Nanobody design against a Wzt C-terminal domain-containing protein

The target was a Wzt C-terminal domain-containing protein from Bacillales, possibly a single domain of the full protein.

Target sequence: MINSITICENITKEFKSINEKKIFTPKDAHVCALIELSKIEEDTYINIEWTIDDSKQEIIGIYQLPLIGKEDNSRFAVAGLDIQLLLSENIIYKTSQIKVTVYLDSNIEYKISNDFIVKPYIAYKGNKIKSINLHTSSKEWEI

The starting binder was a 113-residue nanobody: QVQLVESGGGLVQPGRSLRLSCAASGYTFRIFLMAWYRQAPGKQRELVASISIDGSTNYADSVKGRFTISRDNGKNTVYLQMNSLKPEDTAVYYCNVGASSYWGQGTQVTVSS

The two are predicted to dock like this:
Amino acid sequence: MINSITICENITKEFKSINEKKIFTPKDAHVCALIELSKIEEDTYINIEWTIDDSKQEIIGIYQLPLIGKEDNSRFAVAGLDIQLLLSENIIYKTSQIKVTVYLDSNIEYKISNDFIVKPYIAYKGNKIKSINLHTSSKEWEI
Amino acid sequence: QVQLVESGGGLVQPGRSLRLSCAASGYTFRIFLMAWYRQAPGKQRELVASISIDGSTNYADSVKGRFTISRDNGKNTVYLQMNSLKPEDTAVYYCNVGASSYWGQGTQVTVSS
Repeated sequence: MINSITICENITKEFKSINEKKIFTPKDAHVCALIELSKIEEDTYINIEWTIDDSKQEIIGIYQLPLIGKEDNSRFAVAGLDIQLLLSENIIYKTSQIKVTVYLDSNIEYKISNDFIVKPYIAYKGNKIKSINLHTSSKEWEI
Repeated sequence: QVQLVESGGGLVQPGRSLRLSCAASGYTFRIFLMAWYRQAPGKQRELVASISIDGSTNYADSVKGRFTISRDNGKNTVYLQMNSLKPEDTAVYYCNVGASSYWGQGTQVTVSS
């Protein structure tokens, strides 16, 4: 079963989250999801889907991995979402809530989700902020 | 909801050409790798061609030089141009969003004299 999804900046080789947070900006390269699993006793697939959590519910990331069944196991899955790609392709152009949904093919009715915010700009005390509309433009701005 | 709809299959003579299309919806098409797979009767499904978001392509050895994968991000469509068709190319052809559970229903290609 799927026990939890932790949203963070990075994950160690030992499957520990680094800097859990709910808000991501153009300073972030990616979002990490650390997924805790237990009692995967039959062979199945894990599915990880990232959506913009608005009226369209558009899928912006999909990942599927095989899981080999084992008795009395605990394990982790790791997934990432490329923030720089989403910004450079203008897929995220305003502050957006993103939902990550995880489910197993062996039990598609049991889905676990978590969410976070992506801001397509770097907010600060306000006087020199420019919106980031294109990948190249974001590199040239004075903050 | 992700939907993939293949079309363009049919019965053709050896040496002829077909163009397959896959119309996609329910996801941000332009940022996903897209792939064509095929499955002949009694055989496992195999990768035929893939196209990444930057337009880079990859082909199975059995189709290199004969098949061309392409995409139109404005139309959310991926194509497979199949030239110099052989009886060995007979299969159901499937469109896939790369590394996912989302598949089309398939289109039959039959190459027979």

The target's site centred on a strand, I60 to Q64, and the preceding loop carrying E58 and I59. Around these lay the strand residues N47, E49 and Y103, and a helix bearing L85 and E89, followed by I91. Numbering is sequential along each chain, with no antibody scheme applied. All structures and outcomes were computed, and none was measured experimentally. Each trial made swaps in the incumbent, the best binder so far.

1. Y27W and R30W, both in CDR1, weakened predicted binding. Y27 had rested against the target's I59, while R30 had made a salt bridge and a backbone hydrogen bond to the target's E89. Tryptophan cannot replace that charge pair, a plausible cost, but the variant could not be placed reliably. The starting design stayed.

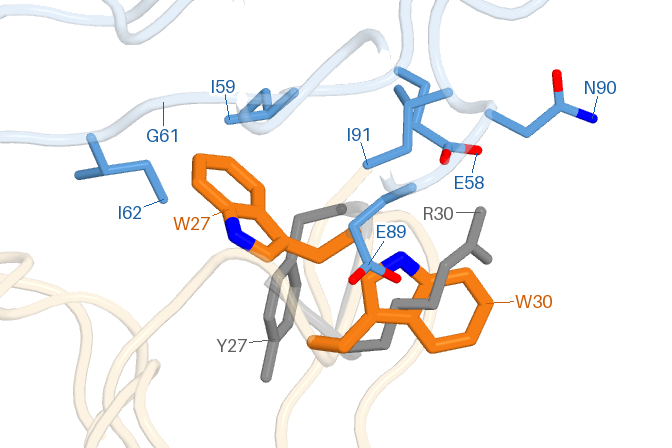
R30W and Y27W on the earlier pose near target I59 and E89, with old side chains gray, new ones orange and target residues blue. Only one of the repeated predictions is pictured each time, with dashes for its possible hydrogen bonds; the description keeps to bonds found in a majority of the models.

2. With S101N and Y102K in CDR3, predicted affinity rose. S101 had only grazed the target, whereas asparagine hydrogen-bonded to its N47 and Y103. Lysine turned the tyrosine's hydrogen bond with target E49 into a salt bridge and still leaned on I62. Either polar gain could have outweighed a lost contact between binder I53 and target L85. This became the incumbent.

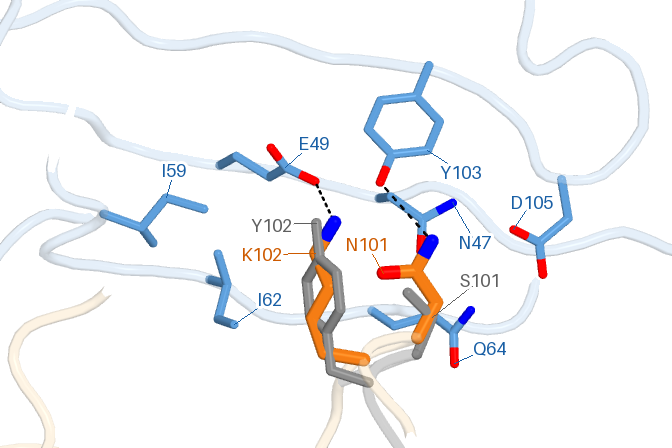
Y102K and S101N beside target N47, E49, I62 and Y103.

3. F32Y in CDR1 and K102R in CDR3 made predicted binding much weaker, and were dropped. F32 had lain over target I60, G61 and I62, and K102 had paired with E49. An added hydroxyl might suit that nonpolar patch poorly, or arginine might fit differently, but no trustworthy pose emerged to decide.

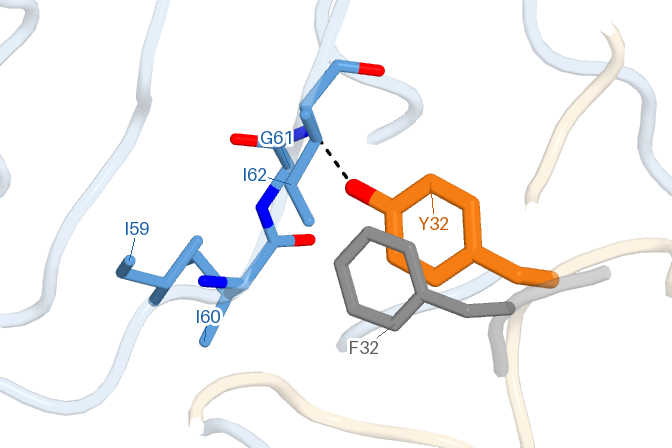
F32Y beside target I59 to I62.

4. Y27T with A99P lowered predicted affinity sharply, leaving the incumbent in place. Threonine offered less surface to target I59. In CDR3, A99 had shared a backbone hydrogen bond with target Q64, which proline, rigid and lacking an amide hydrogen, could have disrupted. The variant's placement was uncertain.

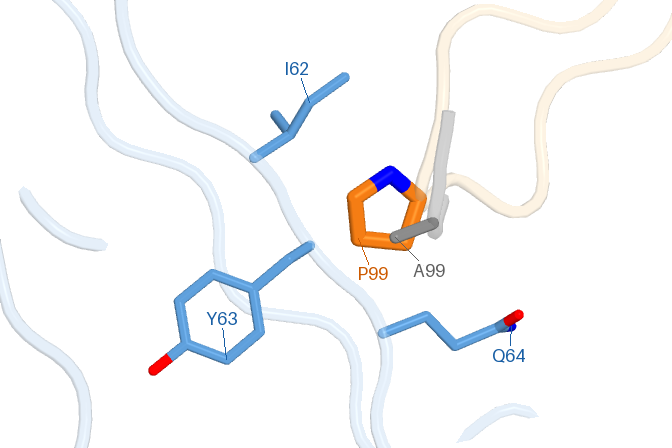
A99P on the earlier pose, near target I62, Y63 and Q64.

5. Predicted binding was far weaker with Y27R and I31E, so neither was kept. The old CDR1 residues had touched target I59 and I91, respectively. Putting charges against these isoleucines was probably unfavorable, though no dependable complex was obtained.

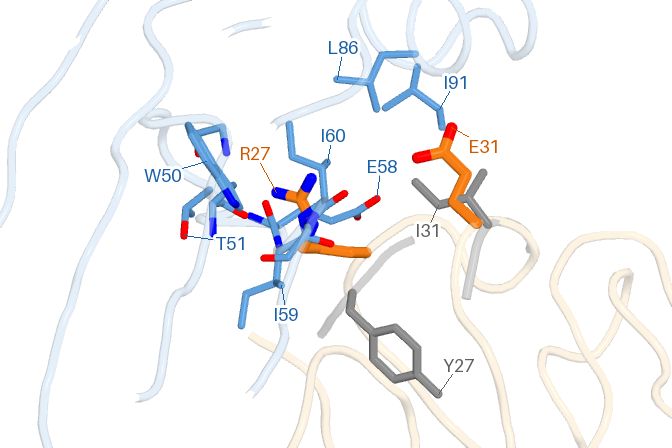
I31E and Y27R on the earlier pose, near target I59, I60 and I91.

6. I31V and F32I caused a large fall in predicted affinity and were discarded. Both stayed hydrophobic, but valine may have fallen short of target I91, and isoleucine, branched next to its backbone, may have sat badly over I60 to I62. With the pose unresolved, these remained guesses.

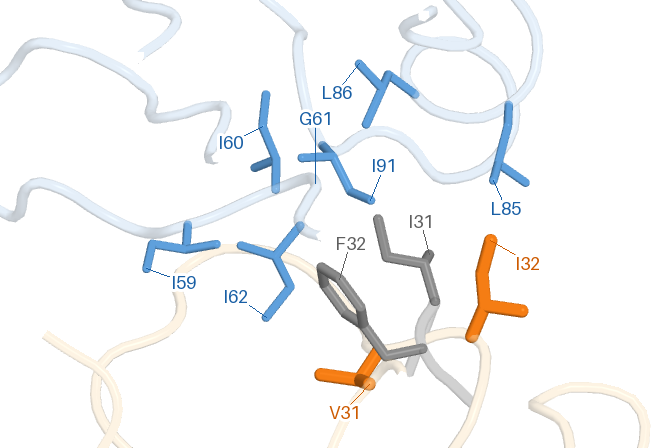
F32I and I31V on the earlier pose, near target I60, G61, I62 and I91.

7. I53T in CDR2 and N101R left predicted binding about the same. Position 53 made no consistent contact in either form. Arginine gave up the hydrogen bonds to target N47 and Y103, but gained a salt bridge with D105, contacts with Y45 and Q64, and a backbone-mediated hydrogen bond to Q64. It looked like an even trade, and the incumbent stood.

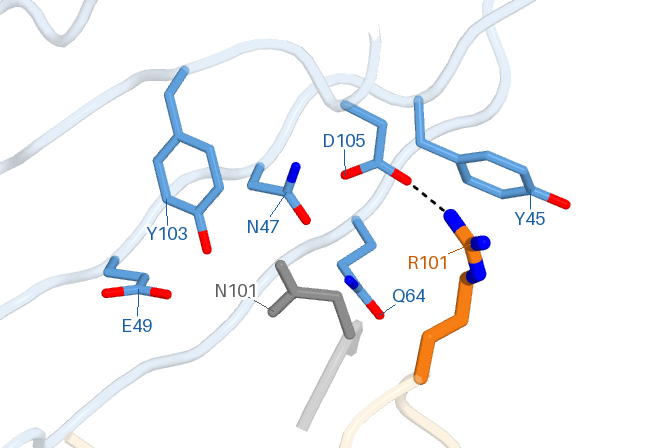
N101R among target Y45, N47, Q64, Y103 and D105.

8. Predicted affinity hardly moved with A99D and S100Q in CDR3. Aspartate lost the backbone bond to target Q64, while glutamine kept the serine's contact with I62 and added Q64. Binder N101 exchanged its hydrogen bond to Y103 for contacts with Y45 and Q64, K102 lost its salt bridge, and I53 regained target L85. These changes apparently cancelled, and neither swap was retained.

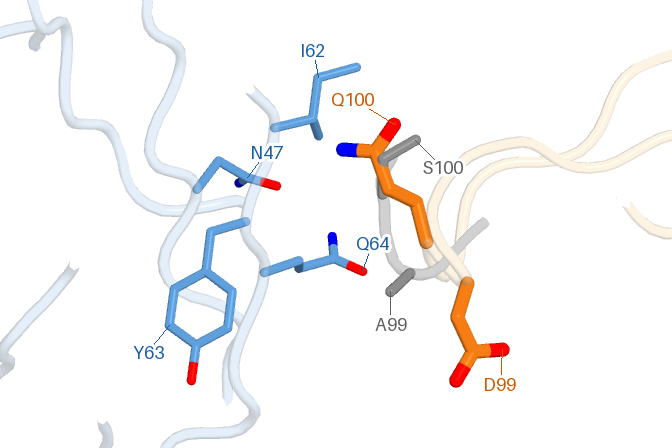
S100Q and A99D beside target I62, Y63 and Q64.

9. A99V and S100Y gave much weaker predicted binding and were set aside. Two small residues had lain along the target strand at Q64 and I62. A branched side chain and a ring may have crowded it, although the variant found no convincing position.

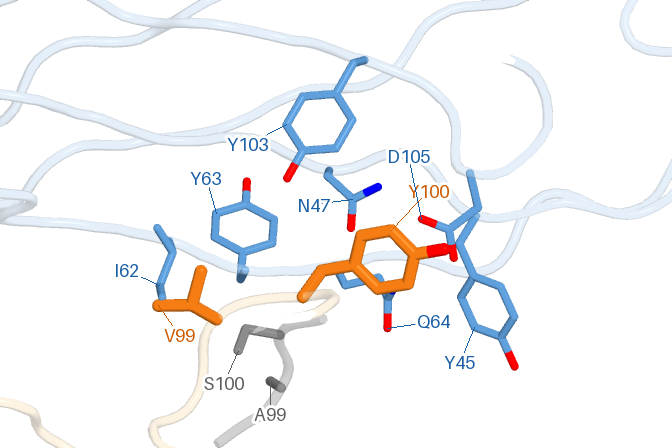
S100Y and A99V on the earlier pose, near target I62, Y63 and Q64.

10. Y27M and T28V strengthened predicted binding. Methionine only brushed target I59, but binder V2 and F32 now reached that residue. Valine lost the threonine's hydrogen bond to target E58, kept the backbone bond to I59 and the contact with I91, and nestled against E58 and I60. Nonpolar packing seemed to suit this corner, and the pair entered the incumbent.

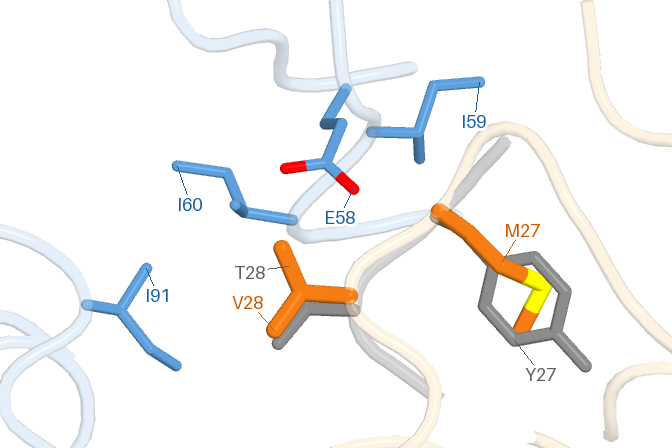
T28V and Y27M beside target E58, I59, I60 and I91.

11. After M27K and N101S, predicted affinity was far lower, and the incumbent held. Lysine brought a charge near target I59, and serine removed the amide that had bonded to N47 and Y103. No reliable pose was found. Serine had been tolerated in the starting design, which cast some suspicion on the lysine.

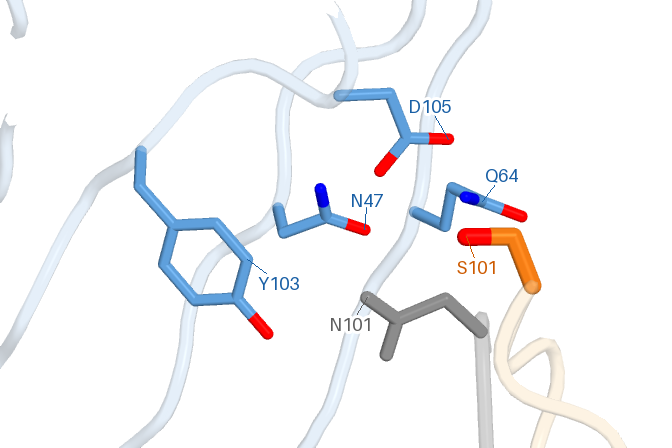
N101S on the earlier pose, near target N47, Q64 and Y103.

12. F32L with A99S made predicted binding much stronger. Leucine kept target I60 and G61 but gave up I59 and I62, and serine preserved the backbone bond to Q64. Meanwhile, binder M27 settled onto I59, V97 onto I62 and S100 onto Y63. Perhaps removing the ring let both loops seat more closely, though the swaps were never separated. Both were carried forward.

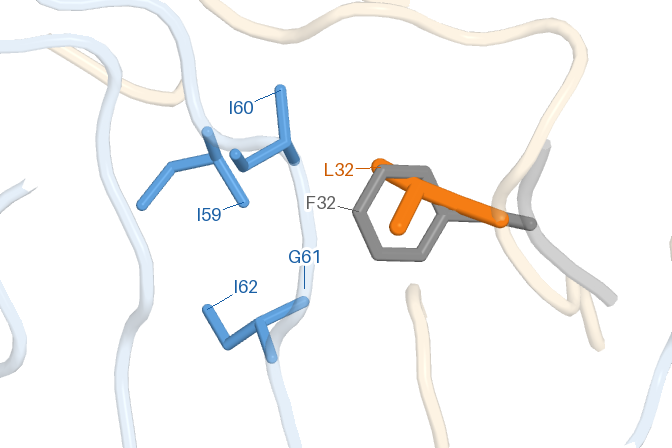
F32L beside target I59 to I62.

13. G98I and N101H in CDR3 greatly reduced predicted affinity and were rejected. Glycine had skimmed target I62 to Q64, but isoleucine found no lasting contact, and the binder shifted. Histidine left target N47 and Y103 for Y45 and Q64. Binder S99 and S100 gained hydrogen bonds, but K102 lost both E49 and I62. Since arginine at 101 had moved similarly without evident cost, bulk at 98 was the likelier cause.

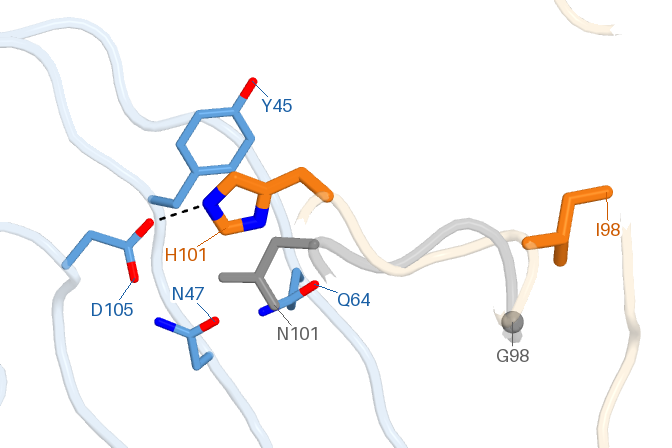
N101H and G98I near target Y45, N47 and Q64, with the old binder laid onto the new pose.

14. Predicted binding weakened greatly with G26E and V28T in CDR1, so the incumbent remained. G26 and V28 had both made backbone hydrogen bonds with target I59. Threonine had served at 28 earlier, so glutamate, less flexible than glycine and possibly repelled by target E58, was the main suspect. The pose was too uncertain to confirm this.

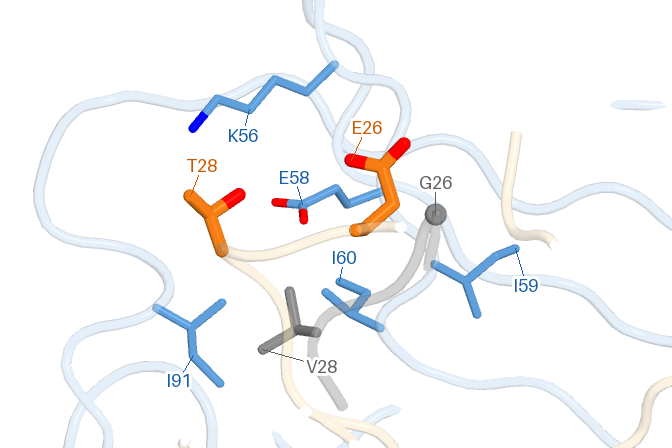
V28T and G26E on the earlier pose, near target E58, I59, I60 and I91.

15. I31L and the CDR2 swap D54N left predicted affinity essentially unchanged. Leucine touched the same target residues as isoleucine, I60, L85, E89 and I91, and position 54 had no stable contact before or after. Binder N101 slipped off target N47 with little apparent effect. The incumbent was kept.

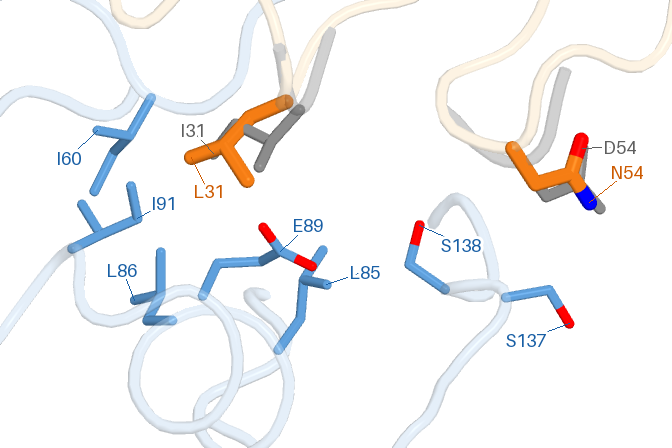
I31L and D54N with target I60, L85, E89 and I91.

The best design came from trial 12 and carried Y27M, T28V, F32L, A99S, S101N and Y102K. Its interface was modelled with confidence, and its predicted binding was much stronger than at the start.

Final sequence: QVQLVESGGGLVQPGRSLRLSCAASGMVFRILLMAWYRQAPGKQRELVASISIDGSTNYADSVKGRFTISRDNGKNTVYLQMNSLKPEDTAVYYCNVGSSNKWGQGTQVTVSS

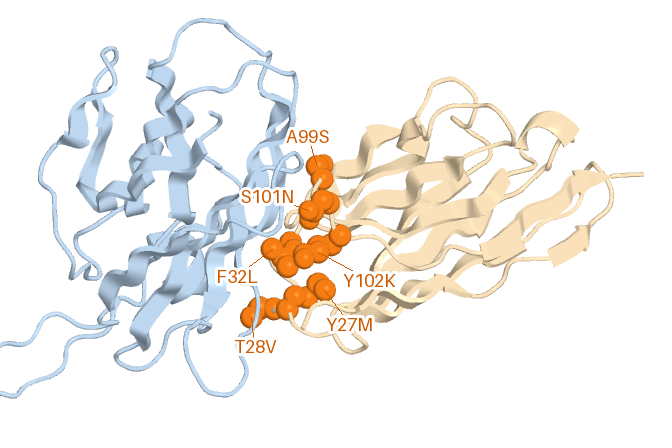
The final complex, with the target pale blue, the binder pale orange and side chains differing from the start as orange spheres.

The predictions favored a binder that covered the target's I59, I60, G61 and I91 with aliphatic CDR1 side chains: methionine at 27, valine at 28, isoleucine or leucine at 31, and leucine at 32. Backbone hydrogen bonds ran from binder G26 and V28 to target I59, and from S99 to Q64. Polar residues served at the edges, with binder R30 facing E89, K102 facing E49, and N101 facing N47 and Y103, where arginine offered an alternative by reaching D105.

Because swaps came in pairs, the cautions are inferences. The predictions argued against charges at binder positions 26, 27 and 31, tyrosine or isoleucine at 32, bulk at 98, proline or valine at 99, and an aromatic ring at 30 or 100.